Engineer: What surface does the binder cover? The target is a winged helix DNA-binding protein from Burkholderiales, possibly just one domain of it.

Target sequence: MQIISEMDAYDRKRMKLMMSLTQTSKAYKAMADRRVSGFGLSQAMALPAVMISRMGNHVRLSDVAELLDLAPSSLVRIMDQLIEAGLLVRVEDESDRRAKILTLTDEGLKRVDLIEQAFSPFRRELLKDVTEEDIDACQRVFDALGGAIRKYDDSRET

Starting binder, a 64-residue minibinder: MTAEEAKELAEEYKRQRAEYDRQYAEIFAKYGNLDTPEMRAEMQEPYKKYMAVGKRLVAENRGL

A model of the two together, with the target as the first chain:
């Protein structure tokens, strides 16, 4: 008797979904990394730069770390890389000298705009055969799964 | 979320940051310009209010 023969068909669907999520996420990350490299950035640098712009620029370092769920040491390294590239500056907050304000430079804002312009049609092409209904259904699955994982983690004694 | 809604949310985040900074300056002065545990405790609710908008902004806009 094989262990596989004891798994029902619905459990196989759940198993395939989880594997597909993992494999597709890795594939997209690799493609995204290659695409941002054409702008001289890794995805690790590009995503925080884009988010600083979307947050309205002139944002506190501690806010970025908390909102993006980044370890402070990781964020500091990314910031140093962006500053070295001429895309970001870090200044002390006038109202709290212990706080650092992150500000994209003019070149940083232009670079983010180019990245935004490149990724919109990229996403459109990748999803051209996917209906809005399927995207909405997929998002509902991700929301439900994310909620279940958080609940499972909060009950860590099981 | 539409592009206009995203822009409005980023603007709301900026407004909430400005209000937080105003409250910080007021509360900091109340405690003699000292960063005391009591001052930090009084700042918790202003911080939570401000960061709730930031969390929504990131939840709707994070990604490439």
């Amino acid at each position: 008797m094989q262990i596989i023969s004891e798994m029902d068909a619905y459990d196989r669907k759940r198993m395939k979904l989880m594997m597909s999520l993992t494999q597709t996420s890795k594939a997209y990350k690799a493609m995204a990394d290659r695409r941002v490299s054409g702008f001289g950035l890794s995805q690790a640098m590009a995503l925080p730069a884009v988010m600083i712009s979307r947050m309205g620029n002139h944002v506190r370092l501690s806010d970025v770390a908390e909102l993006l769920d980044l370890a402070p040491s990781s964020l500091v390294r990314i910031m140093d890389q962006l500053i070295e590239a001429g895309l970001l500056v870090r200044v002390e907050d006038e109202s709290d000298r212990r706080a650092k304000i992150l500000t994209l430079t003019d070149e940083g804002l232009k670079r983010v705009d180019l990245i935004e312009q490149a990724f919109s049609p990229f996403r459109r092409e990748l999803l051209k055969d996917v209906t809005e209904e399927d995207i909405d259904a997929c998002q509902r699955v991700f929301d439900a799964l994310g909620g279940a994982i958080r609940k499972y983690d909060d009950s860590r004694e099981t | 979320m539409t592009a206009e809604e995203a822009k409005e949310l980023a603007e709301e985040y900026k407004r909430q940051r400005a209000e937080y900074d105003r409250q910080y300056a007021e509360i900091f002065a109340k405690y003699g310009n000292l960063d005391t545990p009591e001052m930090r405790a009084e700042m918790q609710e202003p911080y939570k209010k401000y960061m709730a908008v930031g969390k929504r902004l990131v939840a709707e806009n994070r990604g490439l």

Analyst: It covers a largely hydrophobic helical patch that includes Met51, Met55, Leu67 and Leu68, bordered by Asp63 and Glu66, and extends to a polar loop running from Asp93 to Arg98. Every structure and binding effect here is a computed estimate, not a measurement.

Engineer: With that binder as the reference, explain what Y24I with K55P does to binding.

Analyst: It greatly impairs predicted binding. Tyr24, in the binder's first helix, only grazes the target's polar loop, while Lys55, in the second, rests on the target's Leu67. The mutant has no reliable placement, so its contacts are unknown. Proline probably disrupts the helix, but the replacements aren't tested separately.

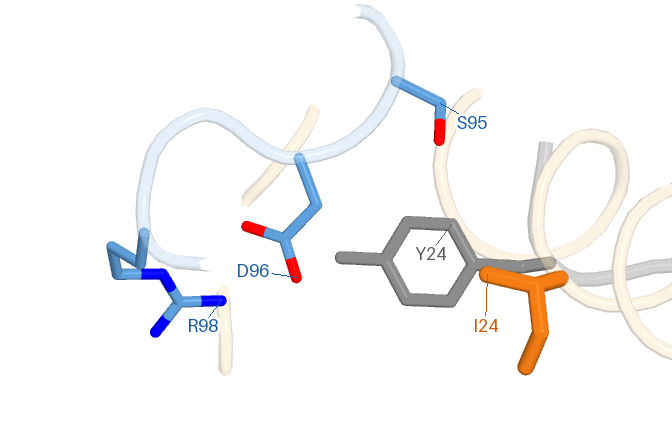
Y24I overlaid on the reference pose near target Ser95, Asp96 and Arg98, with the old side chain gray, the new orange and target residues blue. In every panel, a dashed line is a polar contact in that particular model; the discussion ignores those that don't recur across predictions.

Engineer: Does K55G with L64F hurt binding?

Analyst: Yes, predicted binding falls, and the pose becomes uncertain. Glycine removes the side chain lying against the target's Leu67. Leu64, at the tip of the binder's tail, nestles against the target's Val50 and Phe119, where a rigid ring may fit poorly. Either could be responsible.

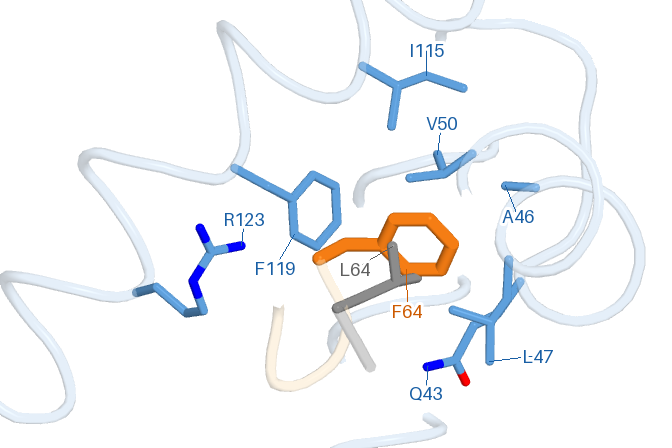
L64F among target Leu47, Val50, Ile115 and Phe119.

Engineer: Is A10E with V58A a gain in affinity?

Analyst: No, it reduces predicted affinity and leaves no dependable pose. Ala10, in the first helix, merely brushes the target's Arg54. Val58, in the second, meets the target's Leu67 and Leu68, so shrinking it may sacrifice hydrophobic packing, though the added glutamate could also matter.

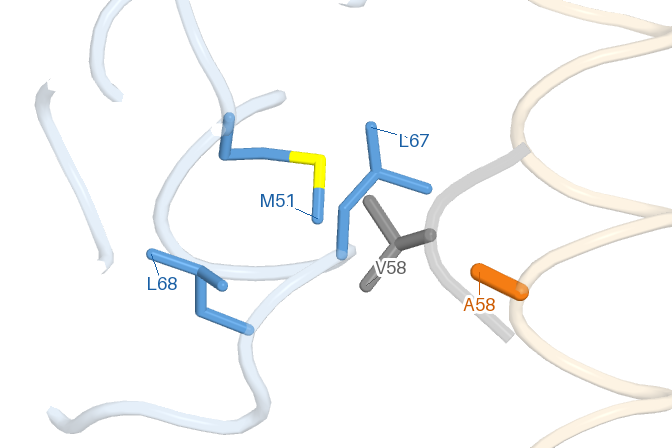
V58A beside target Met51, Leu67 and Leu68.

Engineer: Is binding preserved, improved or reduced following Y13M?

Analyst: Greatly reduced, in the prediction. Tyr13, in the first helix, lies against the target's Met55 and hydrogen-bonds to its Asp63. Methionine has neither ring nor hydroxyl, which plausibly explains why this replacement alone leaves the binder without a clear position.

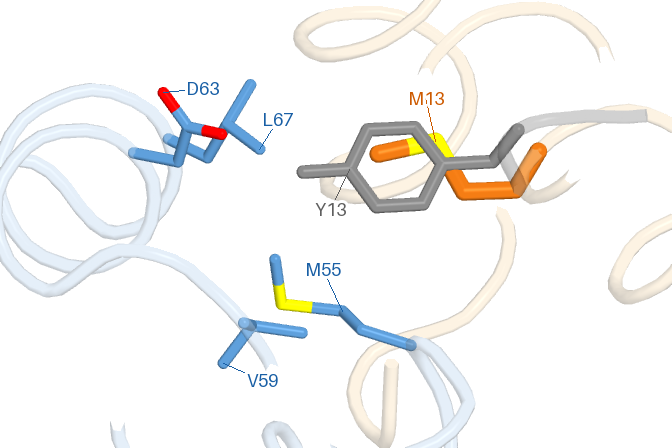
Y13M overlaid on the reference pose near target Met55 and Asp63.

Engineer: If K14L and G63N were made, would binding suffer?

Analyst: Yes, it is expected to suffer badly, with no settled pose. Lys14, in the first helix, hydrogen-bonds to the backbone of the target's Gly56, which leucine's side chain cannot do. The backbone of Gly63, in the tail, bonds to the target's Arg54 and may need glycine's flexibility.

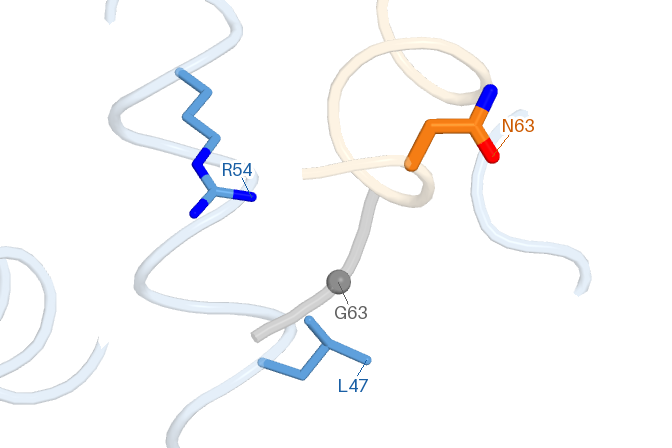
G63N overlaid on the reference pose near target Leu47 and Arg54.

Engineer: If we swap in Y20E, L57E, V58Q and L64W, does the binder hold on any differently?

Analyst: Yes, its modelled hold is far weaker and its placement unresolved. Tyr20, in the first helix, only skims the target's Arg60. Leu57, in the second, rests on the target's Met55. Making it and Val58 polar probably suits the hydrophobic patch poorly, and tryptophan may crowd the tail's site.

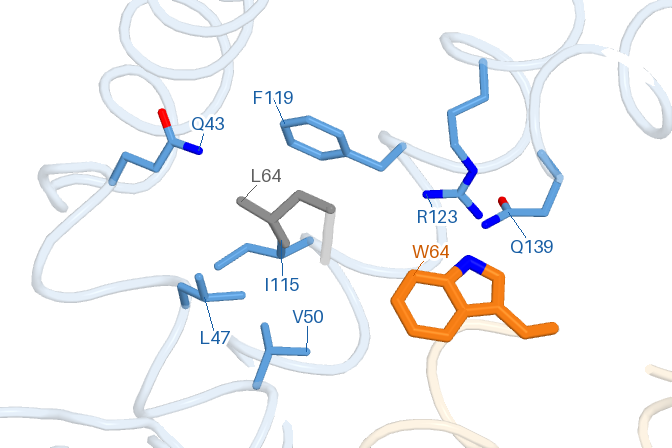
L64W overlaid on the reference pose near target Val50, Ile115 and Phe119.

Engineer: Explain what Y20F, D21N, D35Q and L57R do together.

Analyst: They severely impair predicted binding, and no convincing pose emerges. Asp21 in the first helix and Asp35 in the connecting loop form salt bridges with the target's Arg60 and Arg98, respectively. Both lose their charge, position 57 gains one, and Tyr20 loses its hydroxyl. I can't apportion the effect.

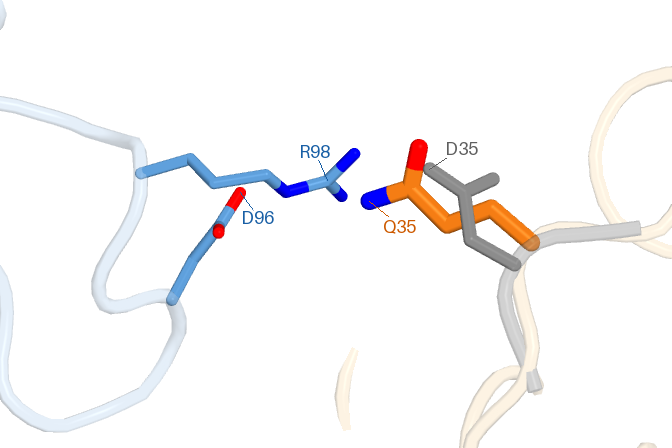
D35Q overlaid on the reference pose near target Asp96 and Arg98.

Engineer: Does D35N with L64D hurt binding?

Analyst: Yes, heavily, according to the prediction, and the pose is unclear. Asparagine cannot keep the salt bridge to the target's Arg98, while aspartate would bring a charge to its nonpolar Val50 and Phe119. Both are plausible costs.

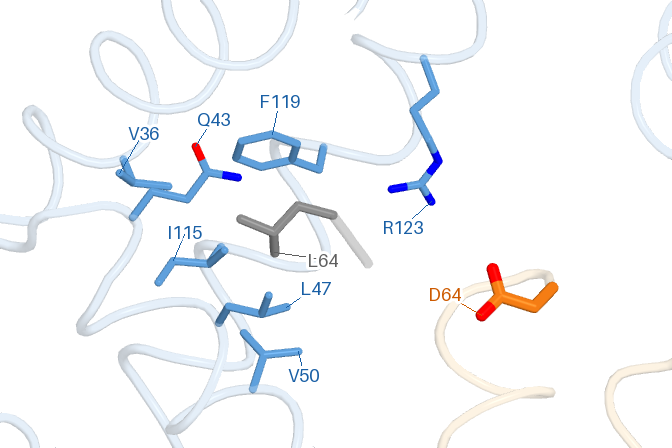
L64D overlaid on the reference pose near target Val50, Phe119 and Arg123.

Engineer: Is L64M a gain-of-affinity replacement?

Analyst: No, predicted affinity drops sharply, without a trustworthy pose. Methionine is hydrophobic too, so the site by the target's Val50 and Phe119 seems to favor leucine's branched shape.

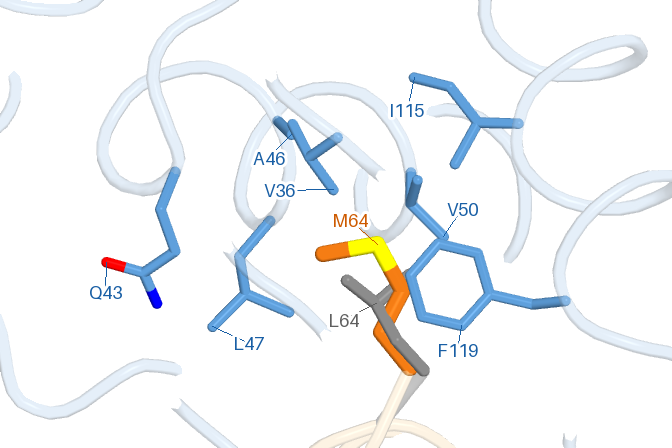
L64M among target Leu47, Val50, Ile115 and Phe119.

Engineer: Is binding preserved, improved or reduced following L57R?

Analyst: Predicted binding is reduced, and the placement is doubtful. Arginine puts a positive charge where leucine meets the target's Met55, close to its Arg54. That suggests the position prefers an uncharged side chain.

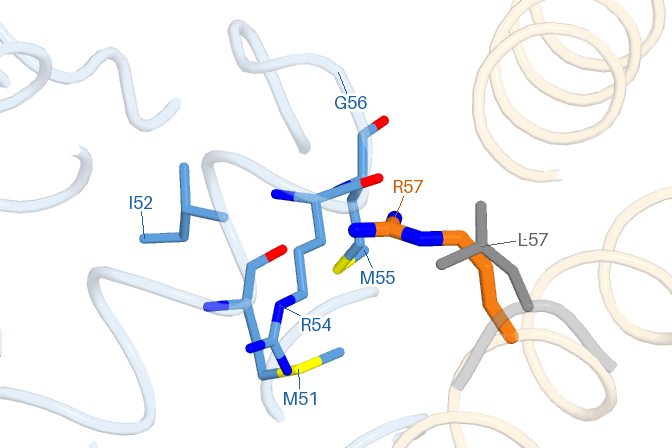
L57R overlaid on the reference pose near target Arg54 and Met55.

Engineer: With A10Q, M51L, L57A and L64Q, would binding suffer?

Analyst: Yes, the computed loss is large, with no firm pose. The binder's Met51, in the second helix, lies across the target's Glu66 and Leu67. Reshaping it, trimming Leu57 and making Leu64 polar could each weaken packing, and the peripheral A10Q isn't assessed alone.

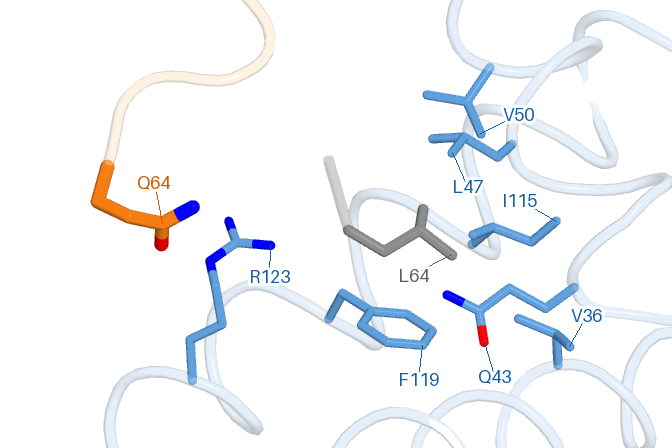
L64Q overlaid on the reference pose near target Val50, Ile115 and Phe119.

Engineer: If we swap in F28H and Y47H, does the binder hold on differently?

Analyst: Yes, it is predicted to hold on far better, and this mutant becomes the reference. Phe28, in the first helix, has no stable contact, whereas His28 touches the target's Asp96. In the second helix, Tyr47 hydrogen-bonds to the target's Glu66, while His47 bonds to both Asp63 and Glu66.

The binder's Tyr13 also gains a bond to the target's Met55 backbone, and Tyr24 settles against its Arg60. Compact polar rings seem to suit these acidic surroundings, but neither histidine can be credited alone.

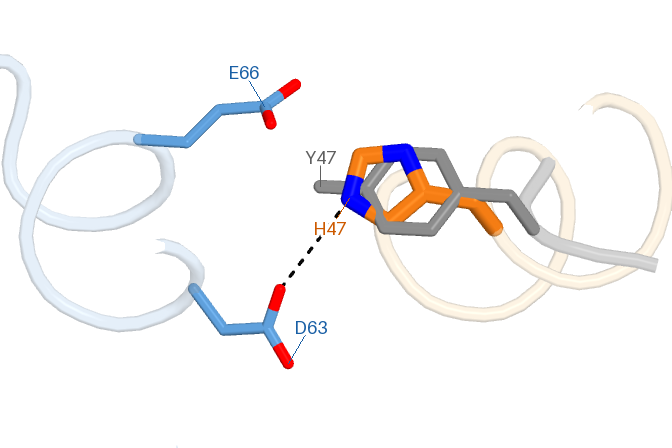
Y47H beside target Asp63 and Glu66.

Engineer: Explain what G54A does to binding.

Analyst: It enhances predicted binding and is carried forward. Gly54, in the second helix, hardly reaches the target's Leu67, whereas alanine presses against it. The methyl group probably fills a gap and steadies the helix, outweighing Val58's lost contact with the target's Leu68.

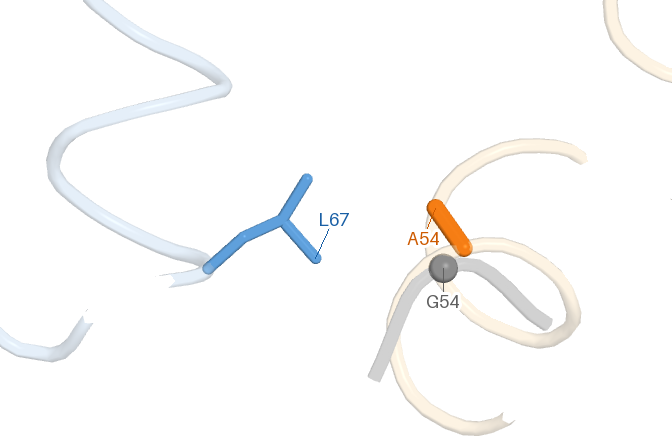
G54A beside target Leu67.

Engineer: Do D21Q, Y24R, N33G and L57Y hurt binding?

Analyst: No, predicted binding is essentially unchanged, so the reference stays. Gln21 gives up the salt bridge to the target's Arg60. Arg24 trades tyrosine's contacts with the target's Arg60 and Asp96 for a salt bridge to Asp93, and hydrogen-bonds to Ser95.

In the connecting loop, Gly33 loses asparagine's contact with that serine. Tyr57 shifts from the target's Met55 to Arg54, packing there and bonding to its backbone. Gains and losses may cancel.

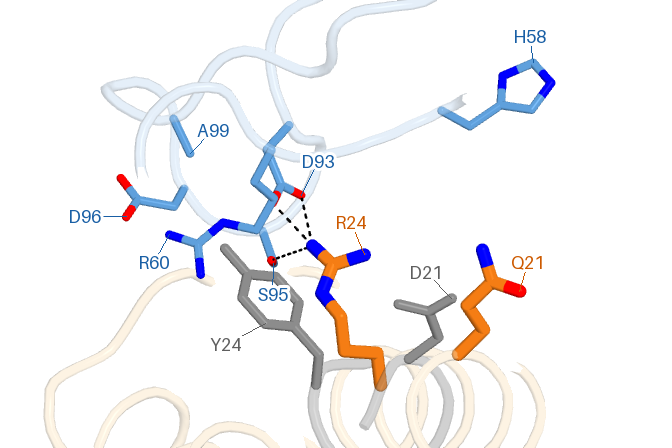
Y24R and D21Q near target His58, Arg60, Asp93, Ser95 and Asp96.

Engineer: Do N33D, Y50W, V58E and N61L bring a gain in affinity?

Analyst: No, predicted affinity falls steeply, and the binder can't be placed reliably. Asn33 touches the target's Ser95, so aspartate would sit near an acidic loop. In the second helix, Tyr50 grazes the target's Met55 and Asp63, Val58 rests on its Met51 and Leu67, and Asn61's backbone bonds to its Arg54. Burying glutamate at 58 is one likely cost among these changes.

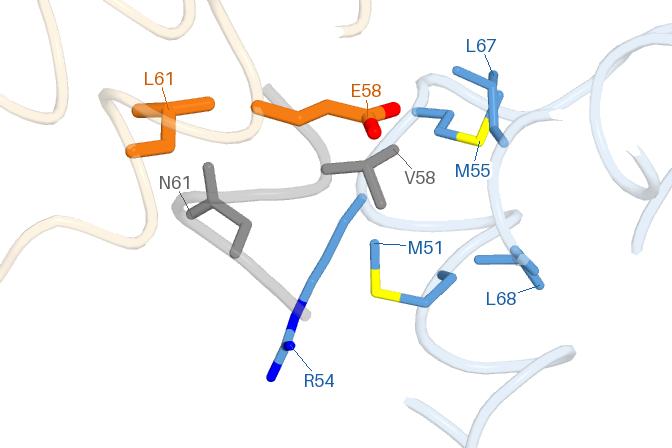
V58E and N61L overlaid on the reference pose near target Met51, Arg54 and Leu67.

Engineer: Is binding preserved, improved or reduced following K14R, Y24R, M39A and L57F?

Analyst: Improved, in the prediction, making this mutant the reference. Position 14, and position 39 in the second helix, have no lasting target contact before or after. Arg24 again exchanges tyrosine's contacts for a salt bridge with the target's Asp93, and Phe57 leans on its Arg54 instead of Met55, a pairing that suits an aromatic ring.

The binder's Leu34 gains a backbone bond with the target's Ser95, while Asp21 loses its bridge to Arg60, His28 leaves Asp96, and Arg62 leaves Met51. The benefit belongs to the set.

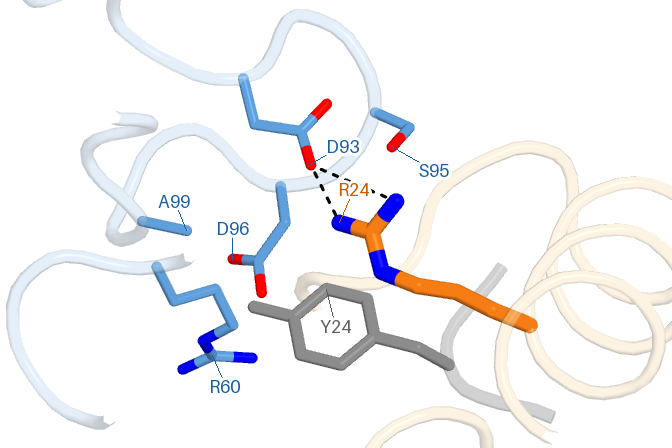
Y24R near target Arg60, Asp93, Ser95 and Asp96.

Engineer: If A54V were made, would binding suffer?

Analyst: Yes, the predicted loss is large. Valine still touches the target's Leu67, but the distant bond between the binder's Leu34 and the target's Ser95 disappears. Arg24 gains a salt bridge to the target's Asp96 yet nears its like-charged Arg60. The contacts don't fully explain the drop; valine's bulk may nudge the binder out of position.

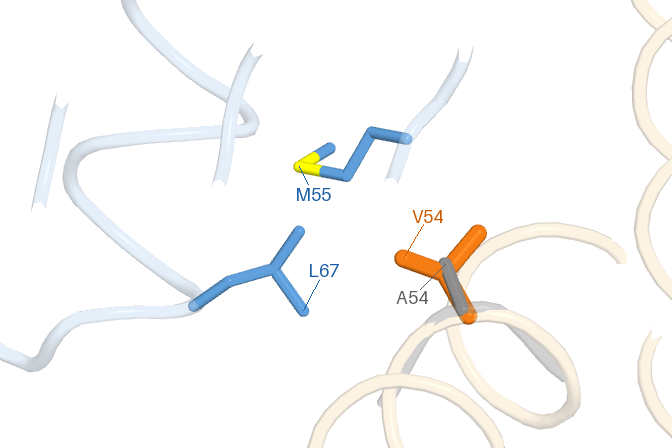
A54V beside target Met55 and Leu67.

Engineer: If we swap in Y13P, R17S, R40M and L64Y, does the binder hold on differently?

Analyst: Yes, it is predicted to lose much of its hold, and any clear pose. Proline removes Tyr13's ring and may bend the first helix. Serine is probably too short for Arg17's bonds from that helix to the target's backbone at Met55, Asn57 and His58. R40M, in the second helix, removes a like charge beside the target's Arg98, while tyrosine may overfill Leu64's site.

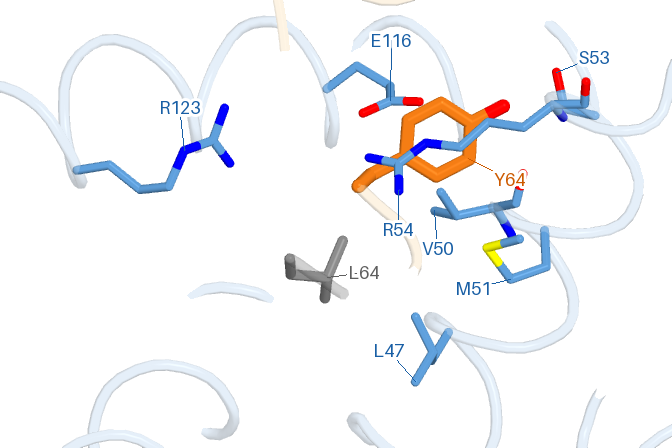
L64Y overlaid on the reference pose near target Leu47, Val50 and Arg123.

Engineer: Which design is best overall?

Analyst: The one carrying K14R, Y24R, F28H, M39A, Y47H, G54A and L57F. Its predicted binding is far better than the starting binder's, and its interface is modelled with confidence.

Final sequence: MTAEEAKELAEEYRRQRAEYDRQRAEIHAKYGNLDTPEARAEMQEPHKKYMAVAKRFVAENRGL

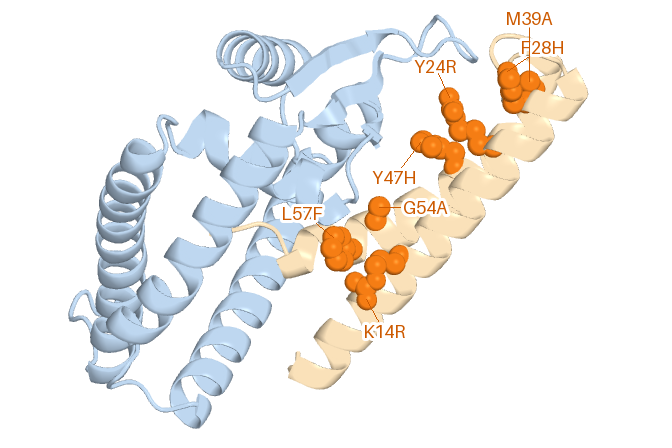
The final complex, with the target pale blue, the binder pale orange and the side chains that differ from the start as orange spheres.

Engineer: So what does this target want from a binder?

Analyst: The predictions favor close-fitting hydrophobic contacts with polar partners around them. Single replacements support tyrosine at binder position 13 against the target's Met55, alanine rather than glycine or valine at 54 against its Leu67, and leucine at 64 against its Val50 and Phe119.

With less direct evidence, they favor Met51, Lys55 and Val58 over the target's Leu67, and an uncharged leucine or aromatic ring at 57. On the polar side, they favor His47 at the target's Asp63, Arg17 along its backbone, and Arg24, His28 and Asp35 facing its Asp93, Ser95 and Arg98, respectively. They argue against helix prolines, charges on the hydrophobic patch, and even conservative replacement of Leu64.